Client: The target is a helix-turn-helix protein from Hyphomicrobiales, possibly just one domain of it, and the binder is a nanobody.

Target sequence: MSKLTAFAKFRPSSGMTLDAVAEIFNVDRKTILRWETGETPLPLKRMGEFERVTGFPPHELRPDLASIFGPPTSRPSKLEKTA

Starting nanobody: EVQLLESGGGEVQPGGSLRLSCAASGFTISDYYMSWYRQAPGKQREWVSTILPYGITGYAESVKGRFTISRDNAKNTLYLQMSSLRAEDTAVYYCAASGSGGGGPEGGGGRYYSYWGQGTLVTVKP

Co-folded model of the target and the binder:
């Protein structure tokens, strides 16, 4: 059962290796993989860190709790086209 | 129009230093994951370094301690300071931008886009 969140997009979008991401969050590589697949939900106690590191808002990092976090009025920066 | 224009490449001796620049237009670099990649002849393009919107940086193991990524938000320019250069650092270096992207309907349309510069050649001579 997959419970993908925005966190699954972080490493591919940043270009970083699994080891580099694991170092940033001070966890082992297996933990990063479990967070990416949704096997383990992102811990709520570290949500501020996830937001600060990834730039994703909490309601996208834990969509199962979106009613608690609520999306802000959102106009995130995005690229309009591929070079 | 989104553009990324690299400069600062050239020839250096081993142990030398270069600073690469990537001038961005059409978007605000501080809102994006900004990265350097490199590609040596006959090899796949490889990740070098990324700076995240709040300033956290990451480096490939092969360059850690020798290269420093930074940005100047007022100039909308990304930099790569390269020091202690080695022959294996010879490559075309590319600047890239990718969105942090939200997964929800309002958070960026659920898609990531990547923009790439044309590259700047760095040659470390024997």
């Amino acid at each position: 059962m997959s419970k993908l969140t925005a966190f699954a997009k972080f490493r591919p979008s940043s270009g970083m290796t699994l080891d580099a991401v694991a170092e940033i969050f001070n966890v082992d590589r297996k933990t990063i993989l479990r967070w990416e697949t949704g096997e383990t939900p992102l811990p709520l106690k570290r949500m501020g860190e996830f937001e600060r590191v990834t730039g994703f808002p909490p309601h996208e990092l834990r969509p199962d709790l979106a009613s608690i976090f609520g999306p802000p009025t959102s106009r995130p920066s995005k690229l309009e086209k591929t070079a | 129009e989104v553009q990324l224009l690299e400069s600062g490449g050239g020839e250096v001796q081993p142990g030398g230093s270069l600073r690469l620049s990537c001038a961005a237009s059409g978007f605000t670099i501080s809102d994006y994951y900004m990265s350097w990649y490199r590609q040596a002849p006959g090899k796949q393009r490889e990740w070098v370094s990324t700076i995240l919107p709040y300033g956290i940086t990451g480096y490939a193991e092969s360059v850690k301690g020798r290269f420093t990524i930074s940005r100047d938000n007022a100039k909308n320019t990304l930099y790569l300071q390269m020091s202690s250069l080695r022959a294996e650092d010879t490559a075309v270096y590319y600047c890239a931008a990718s969105g942090s992207g939200g997964g929800g309907p309002e958070g960026g349309g659920g898609r990531y886009y990547s923009y790439w510069g044309q590259g700047t050649l760095v040659t470390v001579k024997p």

Where is the site?

Consultant: It is mostly helical, taking in target K9, F10, S13, S14, A20, E23, I24 and E51 to T54, with loops supplying G15 to T17 and G55 to P57. Numbering runs sequentially along each chain, with no antibody scheme. Every structure and binding outcome here is computed, and none is measured.

Client: Round 1, true or false: G99P in the nanobody's CDR3 strengthens binding to the target.

Consultant: True, predicted binding improves, and this variant becomes the reference, the best design so far and the base for the next change. G99 only grazes target S13 and L79, and P99 has no lasting contact. However, the pose shifts, and binder G101 gains a backbone-to-backbone hydrogen bond with target T54. Proline may help indirectly by stiffening a glycine-rich loop.

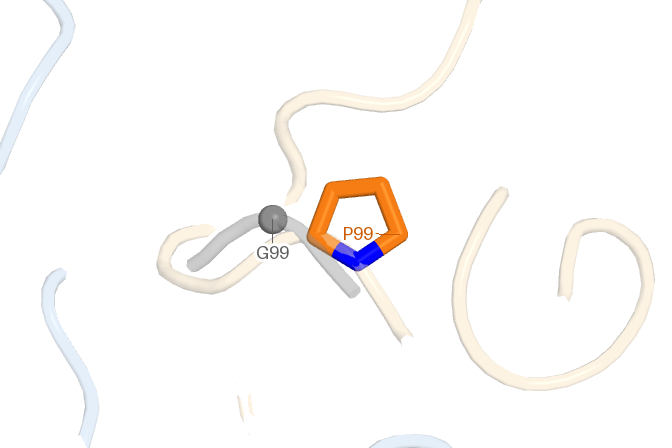
G99P, with the old residue gray and the new one orange; target residues are blue in close-ups, but none is near enough to appear here. In every panel, a dashed line is a polar contact in that particular model; the text goes by what most predictions agree on, which may be fewer bonds.

Client: In round 2, does P53V in CDR2 weaken the interaction?

Consultant: No, the modelled interaction tightens, and P53V joins the reference. The proline has no stable contact, while the valine just brushes target G55, and binder G101 loses its bond to target T54. These contacts do not explain the gain. Perhaps removing proline lets the neighbouring CDR2 residues settle better.

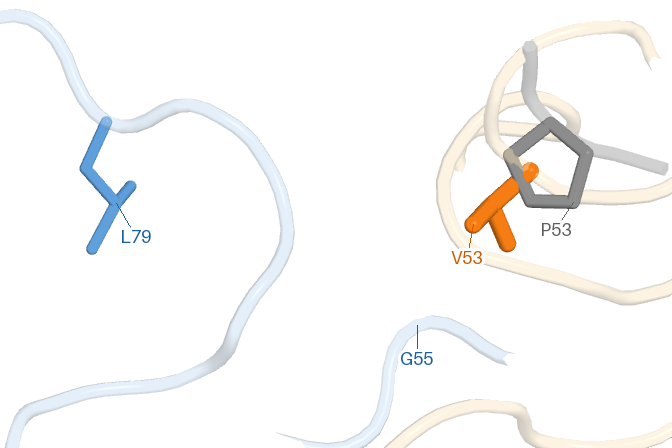
P53V with target G55 and L79.

Client: How does round 3's Y33W, in CDR1, fare against the reference?

Consultant: It fares far worse in the prediction, so Y33 stays. The tyrosine rests against target F10, S13, S14 and T54 and hydrogen-bonds to the T54 backbone. Tryptophan keeps those neighbours and adds target F56, but the bond disappears and the pose moves. Extra surface apparently cannot replace a well-fitted ring with a well-placed hydroxyl.

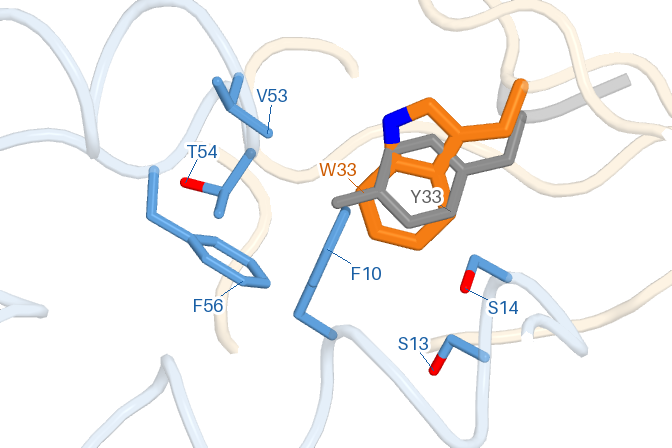
Y33W among target F10, S13, S14, V53, T54 and F56.

Client: For round 4, state whether L52F in CDR2 is favourable or unfavourable for binding.

Consultant: Strongly unfavourable, as computed, and the reference keeps L52. Leucine nestles against a hydrophobic patch made of target F10, M16 and V53. With phenylalanine, the nanobody cannot be placed reliably, so its new contacts are unknown. The larger, rigid ring is probably too bulky for the space.

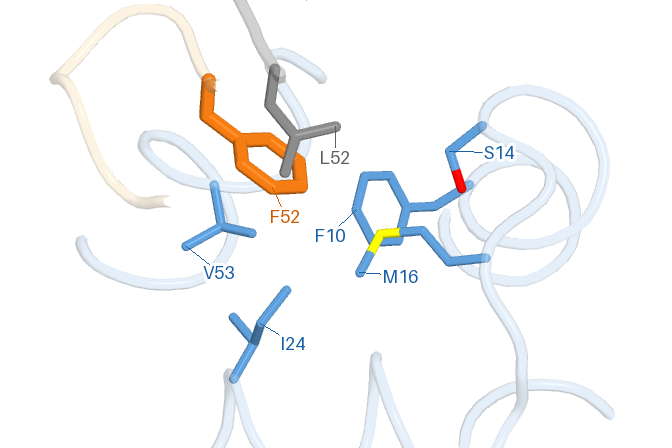
L52F with target F10, S14, M16, I24 and V53.

Client: Round 5, true or false: T50N in CDR2 strengthens binding.

Consultant: False; predicted binding gets much weaker, and T50 remains. Threonine hydrogen-bonds to the backbone of target S14 while leaning on target M16. The asparagine variant has no dependable pose. Asparagine can form hydrogen bonds too, but its different reach and lack of a methyl group may suit this partly greasy spot poorly.

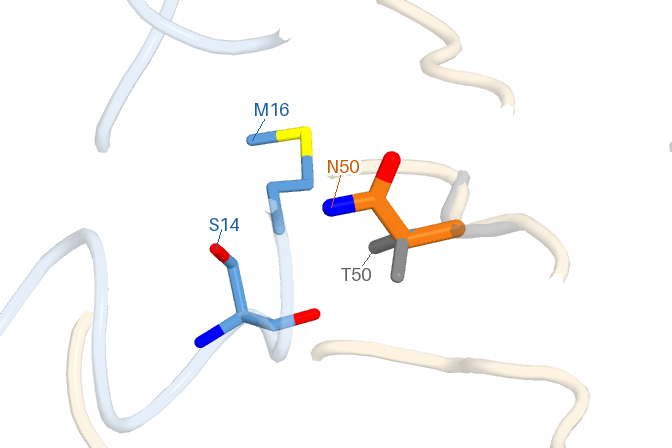
T50N laid onto the earlier design's pose, beside target S14 and M16.

Client: Does Y33R, in round 6, weaken the interaction?

Consultant: Yes, it is predicted to weaken it greatly, so the change is dropped. Where tyrosine gives a defined fit against target F10, S13, S14 and T54, arginine leaves the binding arrangement uncertain. A flexible, charged chain seems a poor substitute for an aromatic ring beside target F10.

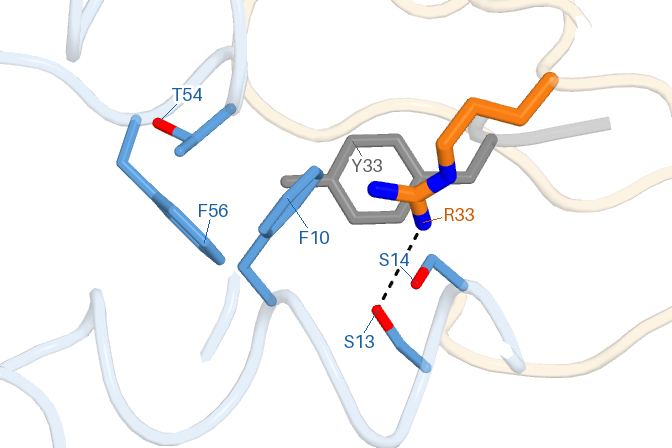
Y33R with target F10, S13, S14, T54 and F56.

Client: Round 7 is G102F in CDR3. How does it compare with the reference?

Consultant: It fares about equally in the prediction and is not carried forward. Glycine skims target F56, whereas phenylalanine lies against target G55, and binder Y112 picks up contact with target K9. Added packing does not necessarily make a better design.

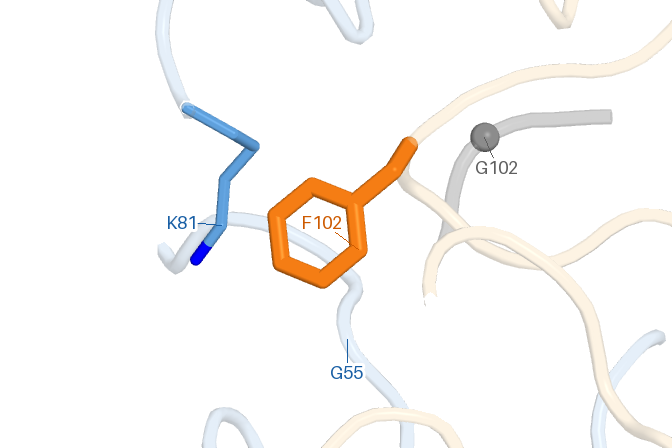
G102F near target G55 and K81, with the old binder laid onto the new pose.

Client: Is round 8's Y54R, in CDR2, favourable or unfavourable?

Consultant: Unfavourable for modelled binding, so Y54 stays. Both side chains lie against target R52, although the pose shifts with arginine. An aromatic ring is a good partner for an arginine's charged group, so the likely cost is replacing that ring with another positive charge.

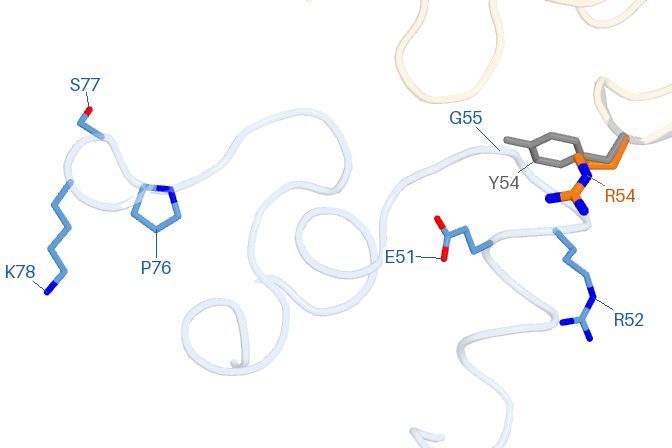
Y54R with target E51, R52, G55, P76, S77 and K78.

Client: Round 9, true or false: T50D strengthens binding.

Consultant: False; binding is expected to be much weaker, and the reference stands. No trustworthy pose emerges to compare with threonine's hold on target S14 and M16. Charged aspartate cannot donate a hydrogen bond as a hydroxyl does, and it is costly to bury. Since neutral asparagine also does badly, charge is probably only part of the problem.

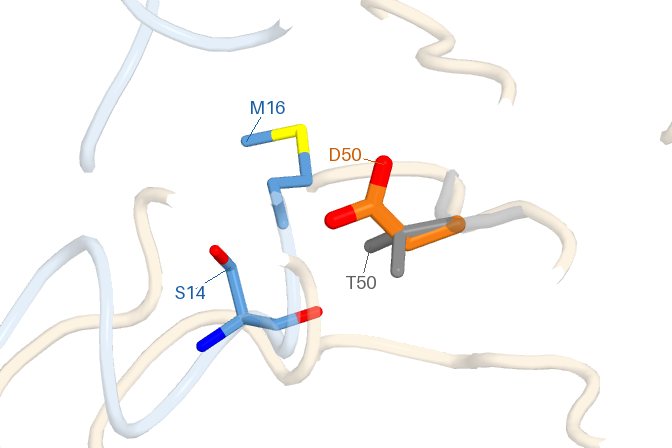
T50D laid onto the earlier design's pose, with target S14 and M16.

Client: In round 10, does G101Y in CDR3 weaken the interaction?

Consultant: No, the computed interaction is essentially unaffected, and the reference keeps G101. Glycine makes only glancing contact with target T54, G55, F56 and P57. Tyrosine instead reaches target K78 in a shifted pose. The position seems to have room for a large side chain without profiting from this one.

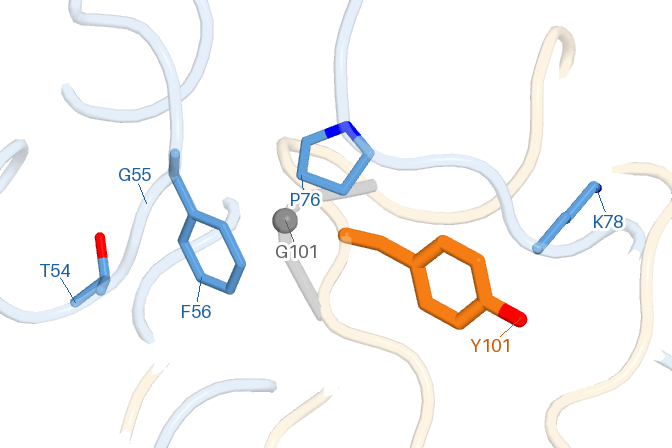
G101Y with target T54, G55, F56, P76 and K78.

Client: How does G102K fare in round 11?

Consultant: It is predicted to fare better, and becomes the reference. Glycine's faint touch on target F56 gives way to a hydrogen bond between the backbones of binder K102 and target G55. The backbone of binder P99 also bonds to target S13, and binder G101 regains its backbone bond with target T54. Lysine may favour a loop shape that lines up with the target, though these contacts do not show what its side chain contributes.

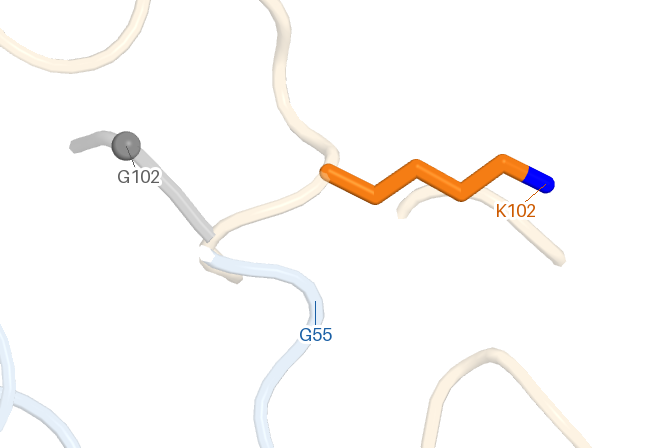
G102K beside target G55, with the old binder laid onto the new pose.

Client: For round 12, state whether K102S is favourable or unfavourable.

Consultant: Unfavourable in the prediction, so K102 is retained. Serine loses the backbone bond to target G55 and only grazes target F56. The pose moves, and the bonds from binder P99 to target S13 and binder G101 to target T54 vanish too. Serine has the same backbone groups as lysine, which suggests that the side chain influences how the loop sits.

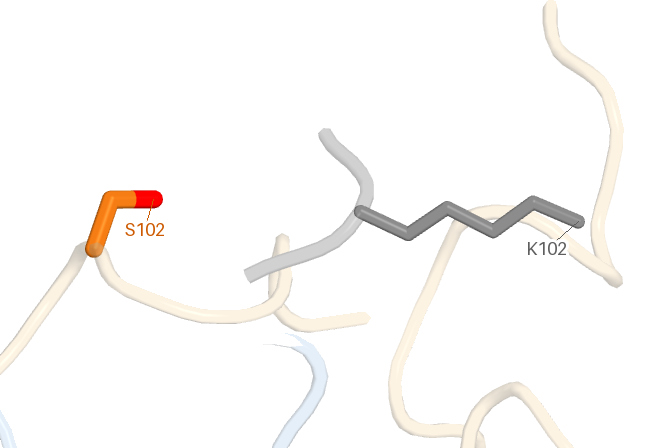
K102S, with the old binder laid onto the new pose and no target residue close enough to draw.

Client: Round 13, true or false: S98T in CDR3 strengthens binding.

Consultant: False; modelled binding gets weaker, and S98 stays. Both residues hydrogen-bond to the backbone of target S13. Threonine also presses against that residue, but neighbouring binder P99 loses its own bond to it. The extra methyl group may nudge the loop out of position.

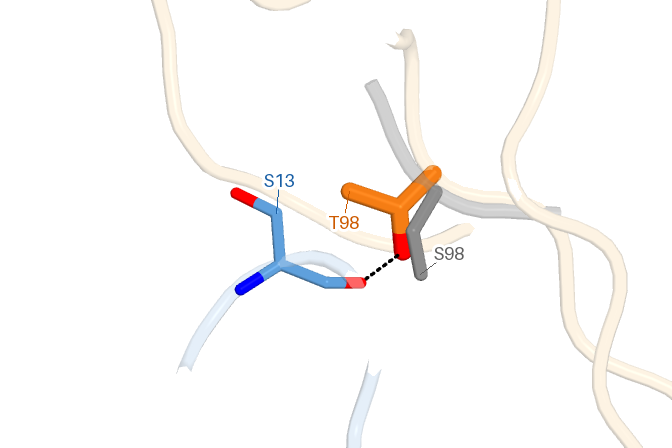
S98T beside target S13.

Client: Does L52I, in round 14, weaken the interaction?

Consultant: Yes, the predicted interaction weakens sharply, so leucine is kept. Isoleucine still meets target F10 and V53 but no longer M16. Elsewhere, binder K102 gains packing against target G55, while binder P99 loses its bond to target S13. Leucine and isoleucine are the same size, so where the side chain branches appears to matter.

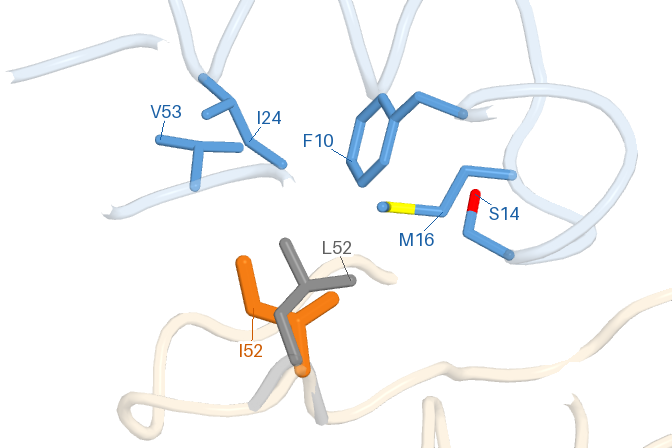
L52I among target F10, S14, M16, I24 and V53.

Client: Round 15 puts Y54R into the reference that now carries K102. How does it fare?

Consultant: It fares worse in this prediction too, and is left out. Arginine again takes over tyrosine's contact with target R52, this time without a notable change of pose. That supports a local cause, such as like charges sitting together.

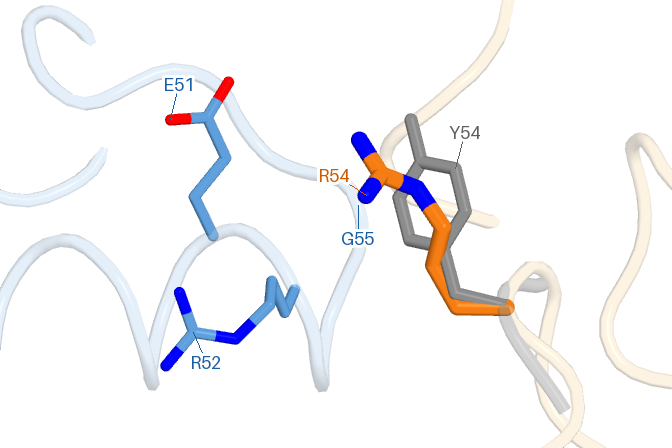
Y54R with target E51, R52 and G55.

Client: In round 16, is L52F favourable or unfavourable in this same reference?

Consultant: Strongly unfavourable for predicted binding, so L52 stays. Leucine's fit against target F10, M16 and V53 is again replaced by an unreliable pose. The added CDR3 bonds apparently cannot make up for a poor fit at this patch.

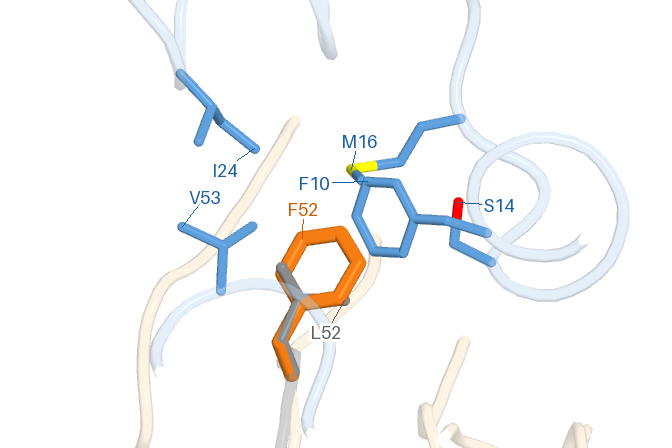
L52F laid onto the earlier design's pose, with target F10, S14, M16, I24 and V53.

Client: Which design ranks highest overall?

Consultant: The one from round 11, carrying G99P, P53V and G102K. Its predicted binding is far better than the start's, and its interface is modelled with confidence.

Its sequence: EVQLLESGGGEVQPGGSLRLSCAASGFTISDYYMSWYRQAPGKQREWVSTILVYGITGYAESVKGRFTISRDNAKNTLYLQMSSLRAEDTAVYYCAASPSGKGGPEGGGGRYYSYWGQGTLVTVKP

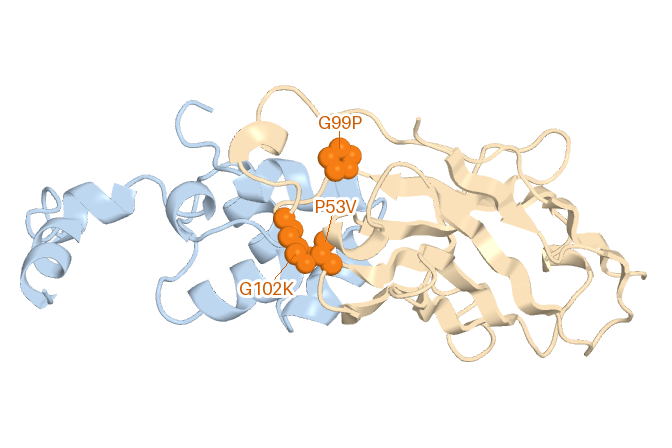
The whole final complex, with the target pale blue, the binder pale orange and the side chains that differ from the start as orange spheres.

Client: So what does this target want from a binder?

Consultant: The predictions favour a closely fitted core. That means tyrosine at binder position 33, lying against target F10 and bonding to the target T54 backbone; threonine at 50, joining a hydrogen bond to target S14 with packing on M16; and leucine at 52, against target F10, M16 and V53. Nearby, they prefer tyrosine at 54 beside target R52, and valine over proline at 53.

In CDR3, they favour a small serine at 98, proline at 99 and lysine at 102, in a loop that hydrogen-bonds along target S13, T54 and G55. Binder S35, W47, I56 and Y112 also contact the target, and binder K64 forms a salt bridge with target E23, but no round tests these positions.

They argue against tryptophan or arginine at binder position 33, asparagine or aspartate at 50, a ring or altered branching at 52, arginine at 54, and threonine at 98. Aromatic additions at 101 or 102 bring no clear gain. Exact shape and well-aligned hydrogen bonds to the target's backbone appear to count for more than added bulk.